The binder covers a largely helical surface of adenylyl-sulfate kinase, where hydrophobic side chains lie among charged ones beside the edge of a strand.

Target sequence: MSAAEPADTAETADTVGNTGPGTGRAPATNQENHVTTGATVWLTGLPSAGKTTIAHELAGRLREDGHLVEVLDGDEIREFLTAGLGFSRADRHTNVQRIGFVADLLARNGVKVLVPVIAPYADSREAVRGRHAASGAAYVEVHVATPVEVCSERDVKGLYAKQAAGEISGLTGVDDPYEAPETPDLRIESQDQTVQESAALVHKLLTERGLA

Starting design, a 68-residue minibinder: MTYREAQRAMADGLGAAVEQPSFVPLARRAREFKESDPRSPQGRFYQRFARGFPYLFAVYDRVYDAAQ

Co-folded model of the target and the binder:
Amino acid sequence: MSAAEPADTAETADTVGNTGPGTGRAPATNQENHVTTGATVWLTGLPSAGKTTIAHELAGRLREDGHLVEVLDGDEIREFLTAGLGFSRADRHTNVQRIGFVADLLARNGVKVLVPVIAPYADSREAVRGRHAASGAAYVEVHVATPVEVCSERDVKGLYAKQAAGEISGLTGVDDPYEAPETPDLRIESQDQTVQESAALVHKLLTERGLA
Amino acid sequence: MTYREAQRAMADGLGAAVEQPSFVPLARRAREFKESDPRSPQGRFYQRFARGFPYLFAVYDRVYDAAQ
């Protein structure tokens, strides 16, 4: 039978009170419209581009303003939401779709969801954007456009060195494709500025859109 | 159930939810893990990831409660 008419969709429980677990913050002020508006901020870019570091700096700023924030860190996600997926094109696509589905659910429930996940394929990212458009949730794509040369010098997890030594293959941006966004909502040249400056640019964009 | 089995059950549940859009079965599983012995593998899985993703697990609770 068709799945076109689900009887028990997430929409039947689509609103969570804005007092999520773990917060001891006072109730929101009279200007809480933007702090209770959820959104997904997807930070795409090469391994070691600075996505996770920027996301955590931004999270701190948003939490200081009273927003509900969740960071969907790609490494943690692969131990949880997407356990068992590898790094083939099909698996990377599935990973992005599951993360995007969760992000959309959180955004519809008033959470600022920060997603520092490579998401190398344009069609995968566009499907996530389409899901948010269909649900009415705000979606912001940030390209952390750090060049591969800078990323490989940083080499936060040692993956570039391992790839160069022949110990691994399929590293995004080296021997696997990275399809850079052509029209991101914001492009950050993280090599030219501090993490704080990069997070401030994203925060400014969110403010201009009424999301922060 | 082992920790690896708990891990895979939650990941497979999300995969199913994406294909048949409903969080209800996943939310029920999350509630079962939440209510299990915290020293069991599924209890330890829950405690670790509910701490890391508190708003997601709050949403699972809301989905479960609404479905009752």

All structures and outcomes here are computed, and none rests on a binding measurement. Each trial makes one or more replacements in the binder and is compared with the best design so far.

Q: In which direction does the predicted affinity move with Tyr55Leu?

A: Upward, and Leu55 is carried forward. In the binder's fourth helix, Tyr55 lies against the target's Leu68, Val69, Glu70 and Val111 and also reaches its Gly20 and Pro21. Leucine gives up those last two but keeps the rest, including a backbone hydrogen bond to Glu70. A compact aliphatic side chain seems to fit this mostly nonpolar patch better.

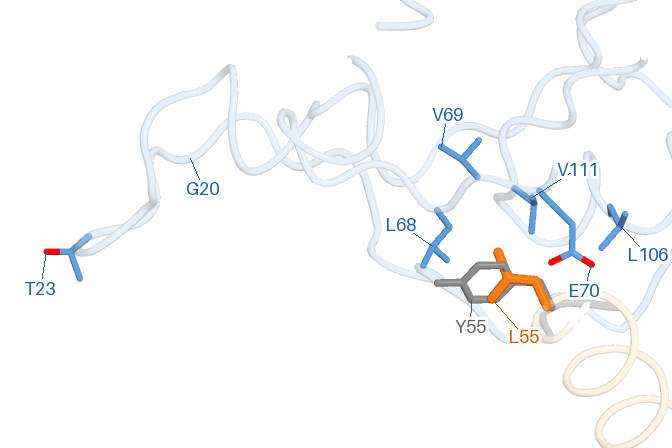
Tyr55Leu, with the old side chain in gray, the new one in orange and target residues including Leu68, Val69, Glu70 and Val111 in blue. Each close-up shows one of several predicted models, with close polar atoms joined by dashes; the text follows the consensus of the predictions, so the two can differ.

Q: Does Phe53Leu strengthen the binder's modelled hold on the target?

A: No, predicted binding gets weaker. From a binder loop, Phe53 contacts the target's Glu70, Leu72, Glu76, Ile77 and Phe80. Leucine reaches only Glu70 and Phe80, and the binder shifts. It is hydrophobic too, but probably too small to fill the space the ring occupies.

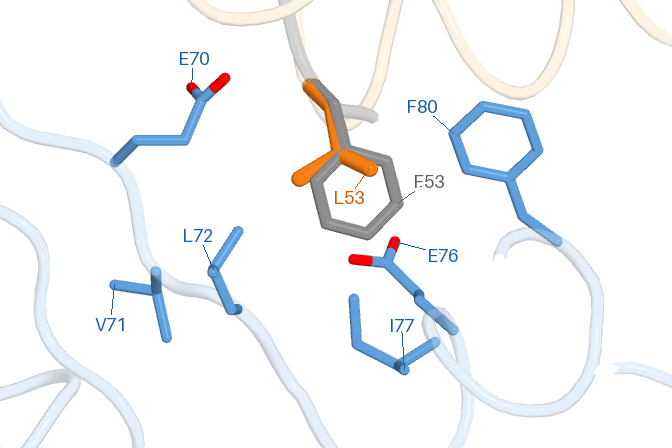
Phe53Leu among the target's Glu70, Leu72, Glu76, Ile77 and Phe80.

Q: If the binder carried Phe53His, would its predicted binding get stronger?

A: No, it would be expected to weaken greatly. The variant cannot be placed reliably on the target, so its contacts are unknown. Histidine keeps a ring, but a smaller, polar one, which plausibly suits the target's Leu72, Ile77 and Phe80 poorly.

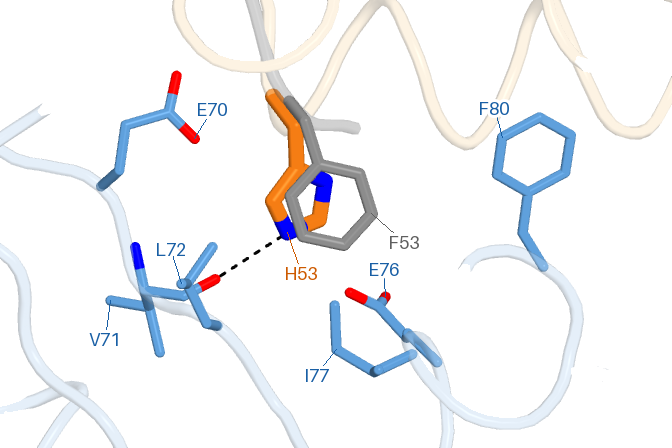
Phe53His with the target's Leu72, Ile77, Phe80 and their neighbors.

Q: If Arg48Lys/Tyr60Arg were adopted, would it be worth keeping for binding purposes?

A: No, predicted binding declines sharply. Arg48, in the binder's third helix, forms salt bridges with the target's Glu76 and Glu79, whereas lysine keeps only the one to Glu79. In the fourth helix, Tyr60 rests on the target's Leu105, while arginine merely grazes its Phe80 and Leu81. Either the lost bridge or a charge near nonpolar residues could be responsible.

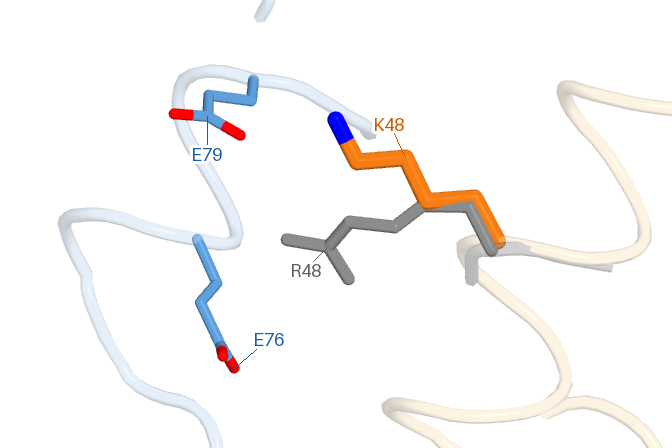
Arg48Lys beside the target's Glu76 and Glu79.

Q: Which way does the computed affinity move with Phe23Pro/Phe45Gln?

A: Upward, and both replacements are carried forward. In the binder's second helix, Pro23 keeps phenylalanine's contacts with the target's Phe101 and Leu105 but not Val102. In the third helix, Gln45 loses the old ring's contact with the target's Phe80, which the binder's Met10 now meets. These contacts do not readily explain the gain, and neither replacement can be credited alone.

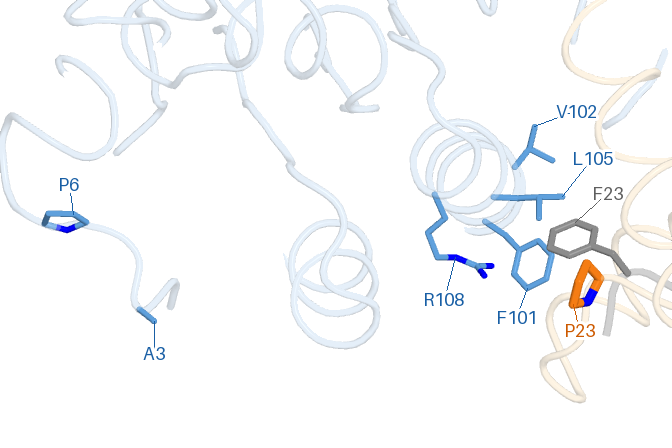
Phe23Pro near the target's Phe101, Val102 and Leu105.

Q: Does Arg8Gly strengthen the predicted hold on the target?

A: No, modelled binding gets weaker. Arg8, in the binder's first helix, only brushes the target's Ala83 and Gly84, and glycine makes no lasting contact. With so little lost at the interface, the cost may come from glycine's tendency to destabilize a helix.

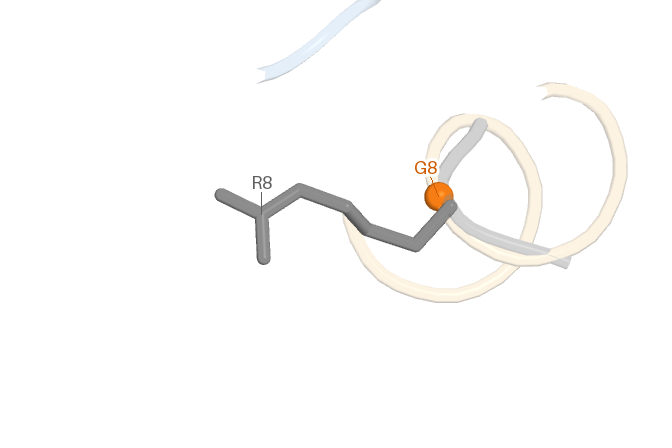
Arg8Gly, with the old binder laid onto the new pose.

Q: If the binder carried Met10Leu/Ala17Phe, would it be expected to bind more strongly?

A: No, predicted binding would weaken instead. Both first-helix positions keep their partners, Leu10 meeting the target's Phe80 and Phe17 its Phe101. However, the binder shifts, and its Leu14 and Val18 lose the target's Val102 and Phe101, respectively. The bulky new ring may push the helix aside, although its effect cannot be separated from that of Leu10.

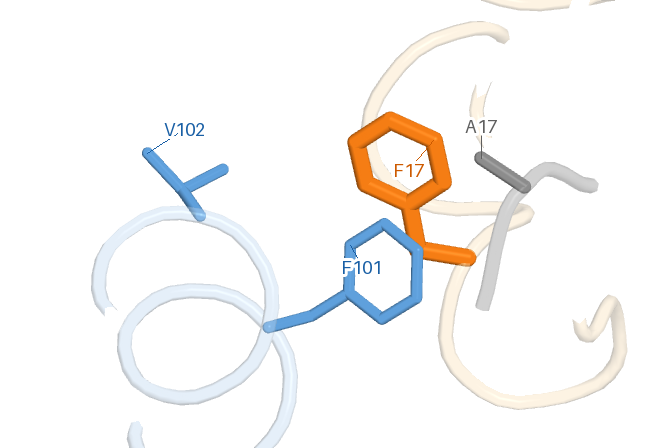
Ala17Phe near the target's Phe101 and Val102, with the old binder laid onto the new pose.

Q: Would Pro54Ala/Leu55Phe be worth keeping for the sake of binding?

A: No, computed binding declines steeply. At the start of the binder's fourth helix, proline and alanine alike only skim the target's Glu70. Phe55 retains the backbone hydrogen bond to Glu70 but no longer packs against that residue. A poorer fit for a ring would agree with the result for Tyr55, though losing proline's rigidity may also matter.

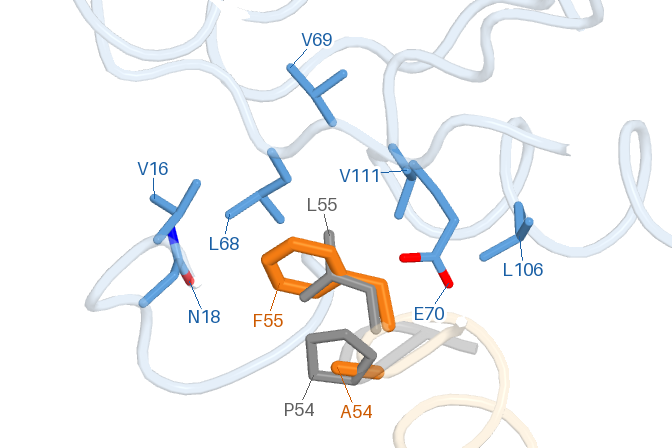
Pro54Ala/Leu55Phe near the target's Leu68, Val69, Glu70 and Val111, with the old binder laid onto the new pose.

Q: In which direction does Leu56Tyr move the predicted affinity?

A: Far downward. Leu56, in the binder's fourth helix, sits against the target's Val102 and Leu106 and makes a backbone hydrogen bond to its Glu70. Tyrosine keeps the bond and Val102 but trades Leu106 for the target's Phe80 and Leu81. Its longer, hydroxyl-tipped side chain probably fits this nonpolar site badly, despite the new contacts.

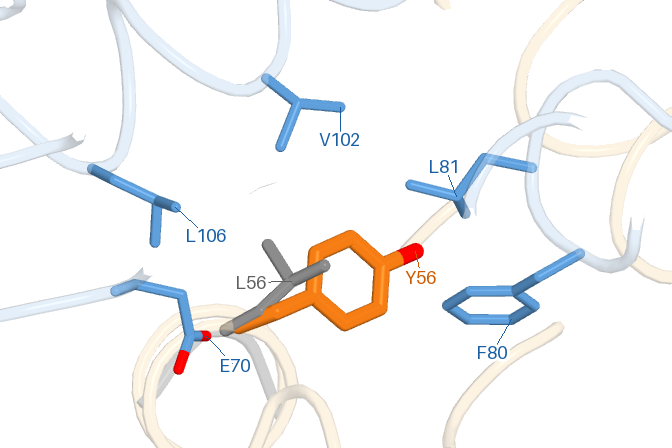
Leu56Tyr among the target's Glu70, Phe80, Leu81, Val102 and Leu106.

Q: Does Phe53Thr/Leu56Arg strengthen the binder's computed grip?

A: No, predicted binding gets much weaker, and no dependable arrangement of the complex emerges. Threonine removes the ring that lies against the target's Leu72, Ile77 and Phe80, while arginine puts a charge where leucine meets its Val102 and Leu106. Either could plausibly disrupt the hydrophobic center of the interface.

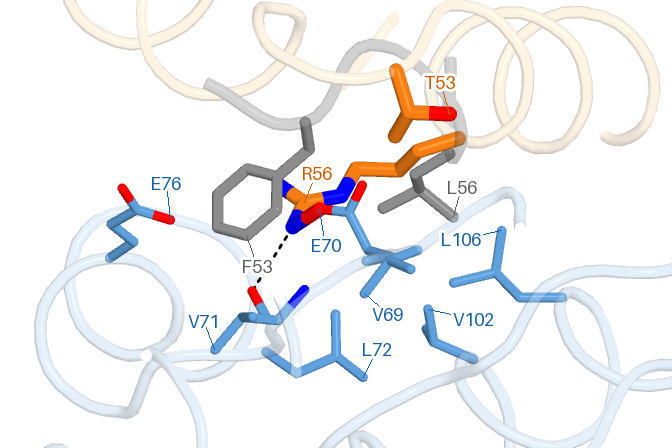
Phe53Thr/Leu56Arg with the target's Glu70, Leu72, Val102 and Leu106.

Q: If the binder carried Ala17Leu/Phe57Pro, would its modelled binding get stronger?

A: No, it would be expected to weaken. Leu17 touches the target's Phe101 as alanine does, but Pro57 gives up the ring's contact with the target's Phe80 and may distort the binder's fourth helix. The binder's Gln7 also loses its hydrogen bond to the backbone of the target's Glu79. Either replacement could contribute.

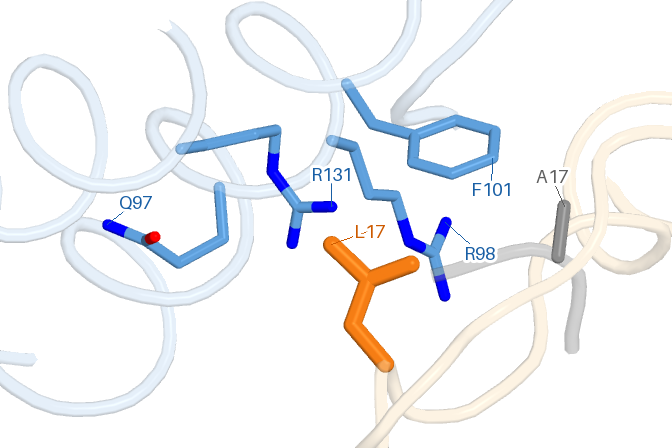
Ala17Leu near the target's Arg98 and Phe101, with the old binder laid onto the new pose.

Q: If Ala17Gly were adopted, would it be worth keeping?

A: No, predicted binding declines with it. The methyl group of the binder's Ala17 rests on the target's Phe101, whereas glycine has no stable partner. The binder's Leu14 also loses the target's Arg98 and Val102. Alanine likely provides both a small contact and a steadier first helix.

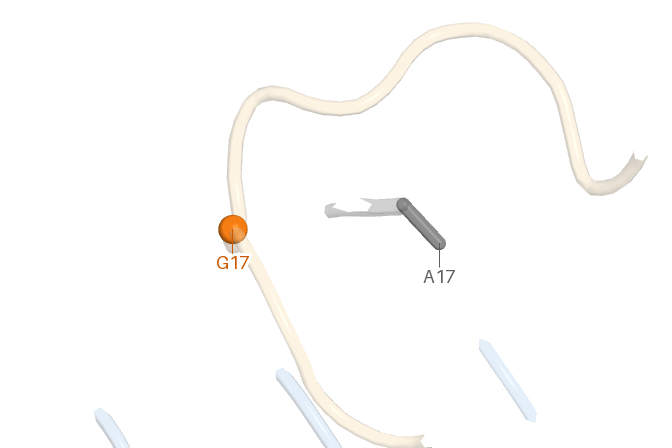
Ala17Gly, with the old binder superimposed on the new pose.

Q: Which way does the expected affinity move with Gln7Ala/Ser22Val?

A: Steeply downward, and the variant has no trustworthy placement on the target. Alanine cannot reproduce a side-chain hydrogen bond from the binder's Gln7, in the first helix, to the backbone of the target's Glu79. Ser22, in a binder loop, hardly meets the target's Phe101. The missing bond is the likelier cause, but neither replacement is tested alone.

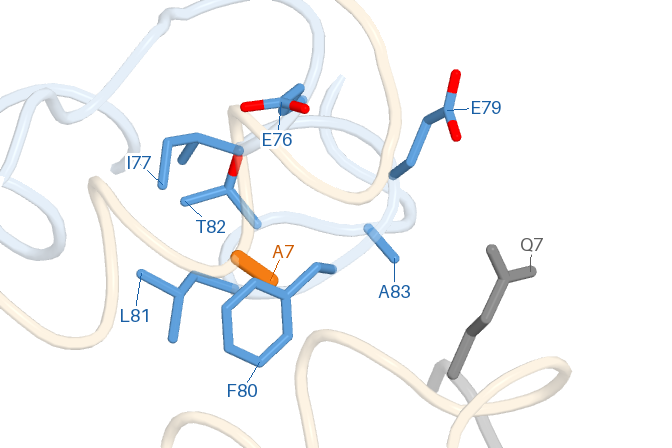
Gln7Ala near the target's Glu79, Phe80 and Ala83, with the variant laid onto the earlier design's pose.

Q: Does Pro21Gly strengthen the modelled hold on the target?

A: Yes, it strengthens predicted binding, and Gly21 joins the best design so far. In this binder loop, proline lightly touches the target's Phe101 and Arg131, and glycine only Phe101. The contacts do not explain the gain; perhaps a more flexible loop lets the neighboring helices settle.

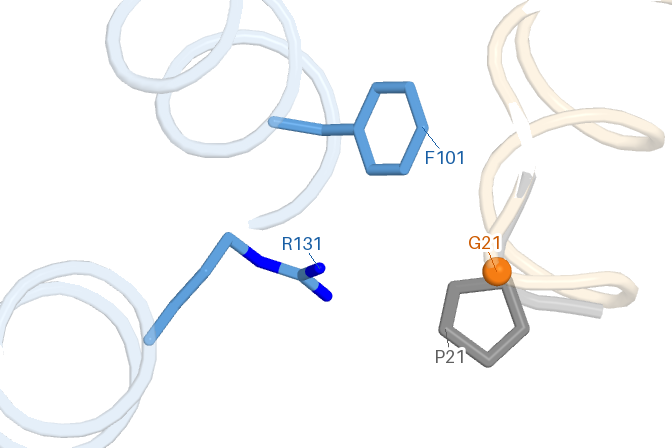
Pro21Gly beside the target's Phe101 and Arg131.

Q: If the binder carried Gln45Phe/Tyr60Leu, would its predicted binding get stronger?

A: Yes, it would be expected to strengthen, and both replacements are kept. Phe45 restores the starting residue and its contact with the target's Phe80. Leu60, like the tyrosine by this stage, only grazes the target's Leu105. The binder's Leu26 and Leu56 gain contacts with the target's Leu81 and Phe80, respectively. Fuller coverage of this hydrophobic patch may explain the improvement, which belongs to the pair.

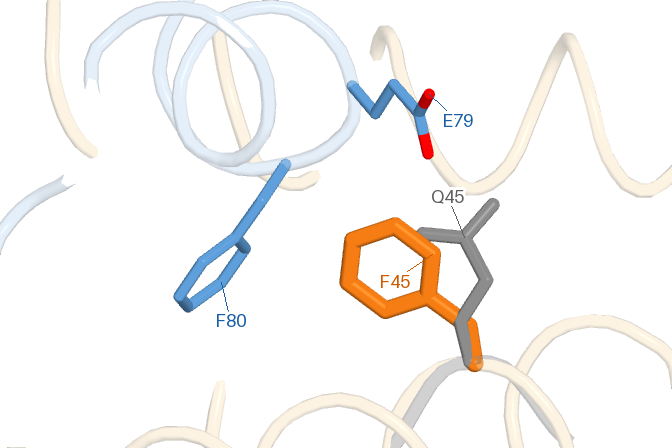
Gln45Phe beside the target's Glu79 and Phe80.

Q: If Ala17Met/Val59Met were adopted, would it be worth keeping for binding purposes?

A: No, computed binding declines with it. Met17 still meets the target's Phe101, and Met59, in the fourth helix, keeps valine's contacts with the target's Leu105 and Asn109. Meanwhile, the binder's Leu14 and Leu26 lose the target's Val102 and Leu81, respectively. The longer side chains find no new partners and may hold their neighbors away.

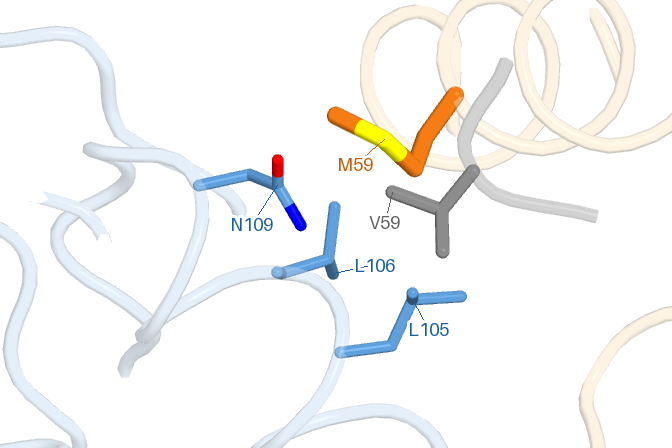
Val59Met near the target's Leu105, Leu106 and Asn109.

The best design overall carries Pro21Gly/Phe23Pro/Tyr55Leu/Tyr60Leu and is predicted to bind far better than the starting design.

Final sequence: MTYREAQRAMADGLGAAVEQGSPVPLARRAREFKESDPRSPQGRFYQRFARGFPLLFAVLDRVYDAAQ

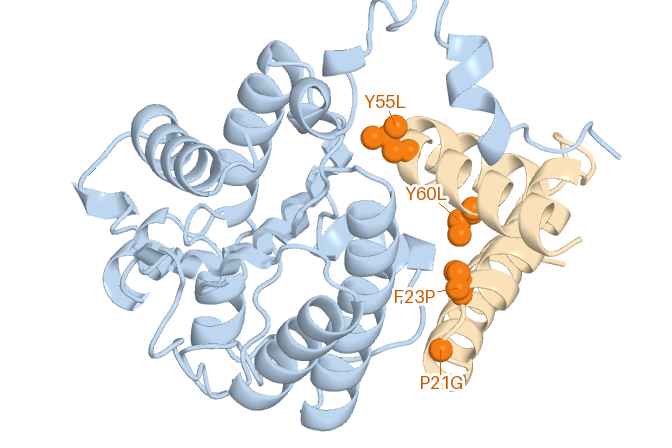
The whole final complex, with the target in pale blue, the binder in pale orange and the side chains that differ from the start as orange spheres.

Against this target, the predictions favor closely fitted hydrophobic side chains. Binder position 53 does best with phenylalanine, against the target's Leu72, Ile77 and Phe80, while the binder's Met10, Phe45, Phe49 and Phe57 also gather around Phe80. Leucine is favored over tyrosine at binder positions 55 and 56, whose backbones hydrogen-bond to the target's Glu70. Along the target helix running from Arg98 to Asn109, the favored binder presents Leu14, Ala17, Val18, Pro23 and Val59, with glycine preferred in its loop at position 21.

The predictions also favor keeping the binder's Gln7 and Arg48 as polar partners of the target's Glu79, though that evidence comes from paired replacements. They argue against smaller or polar residues at binder position 53, aromatic rings at 55 and 56, and glycine at helical positions 8 and 17. With less certainty, since these changes also come in pairs, they disfavor arginine at 56 or 60, proline at 57 and larger side chains at 17 or 59.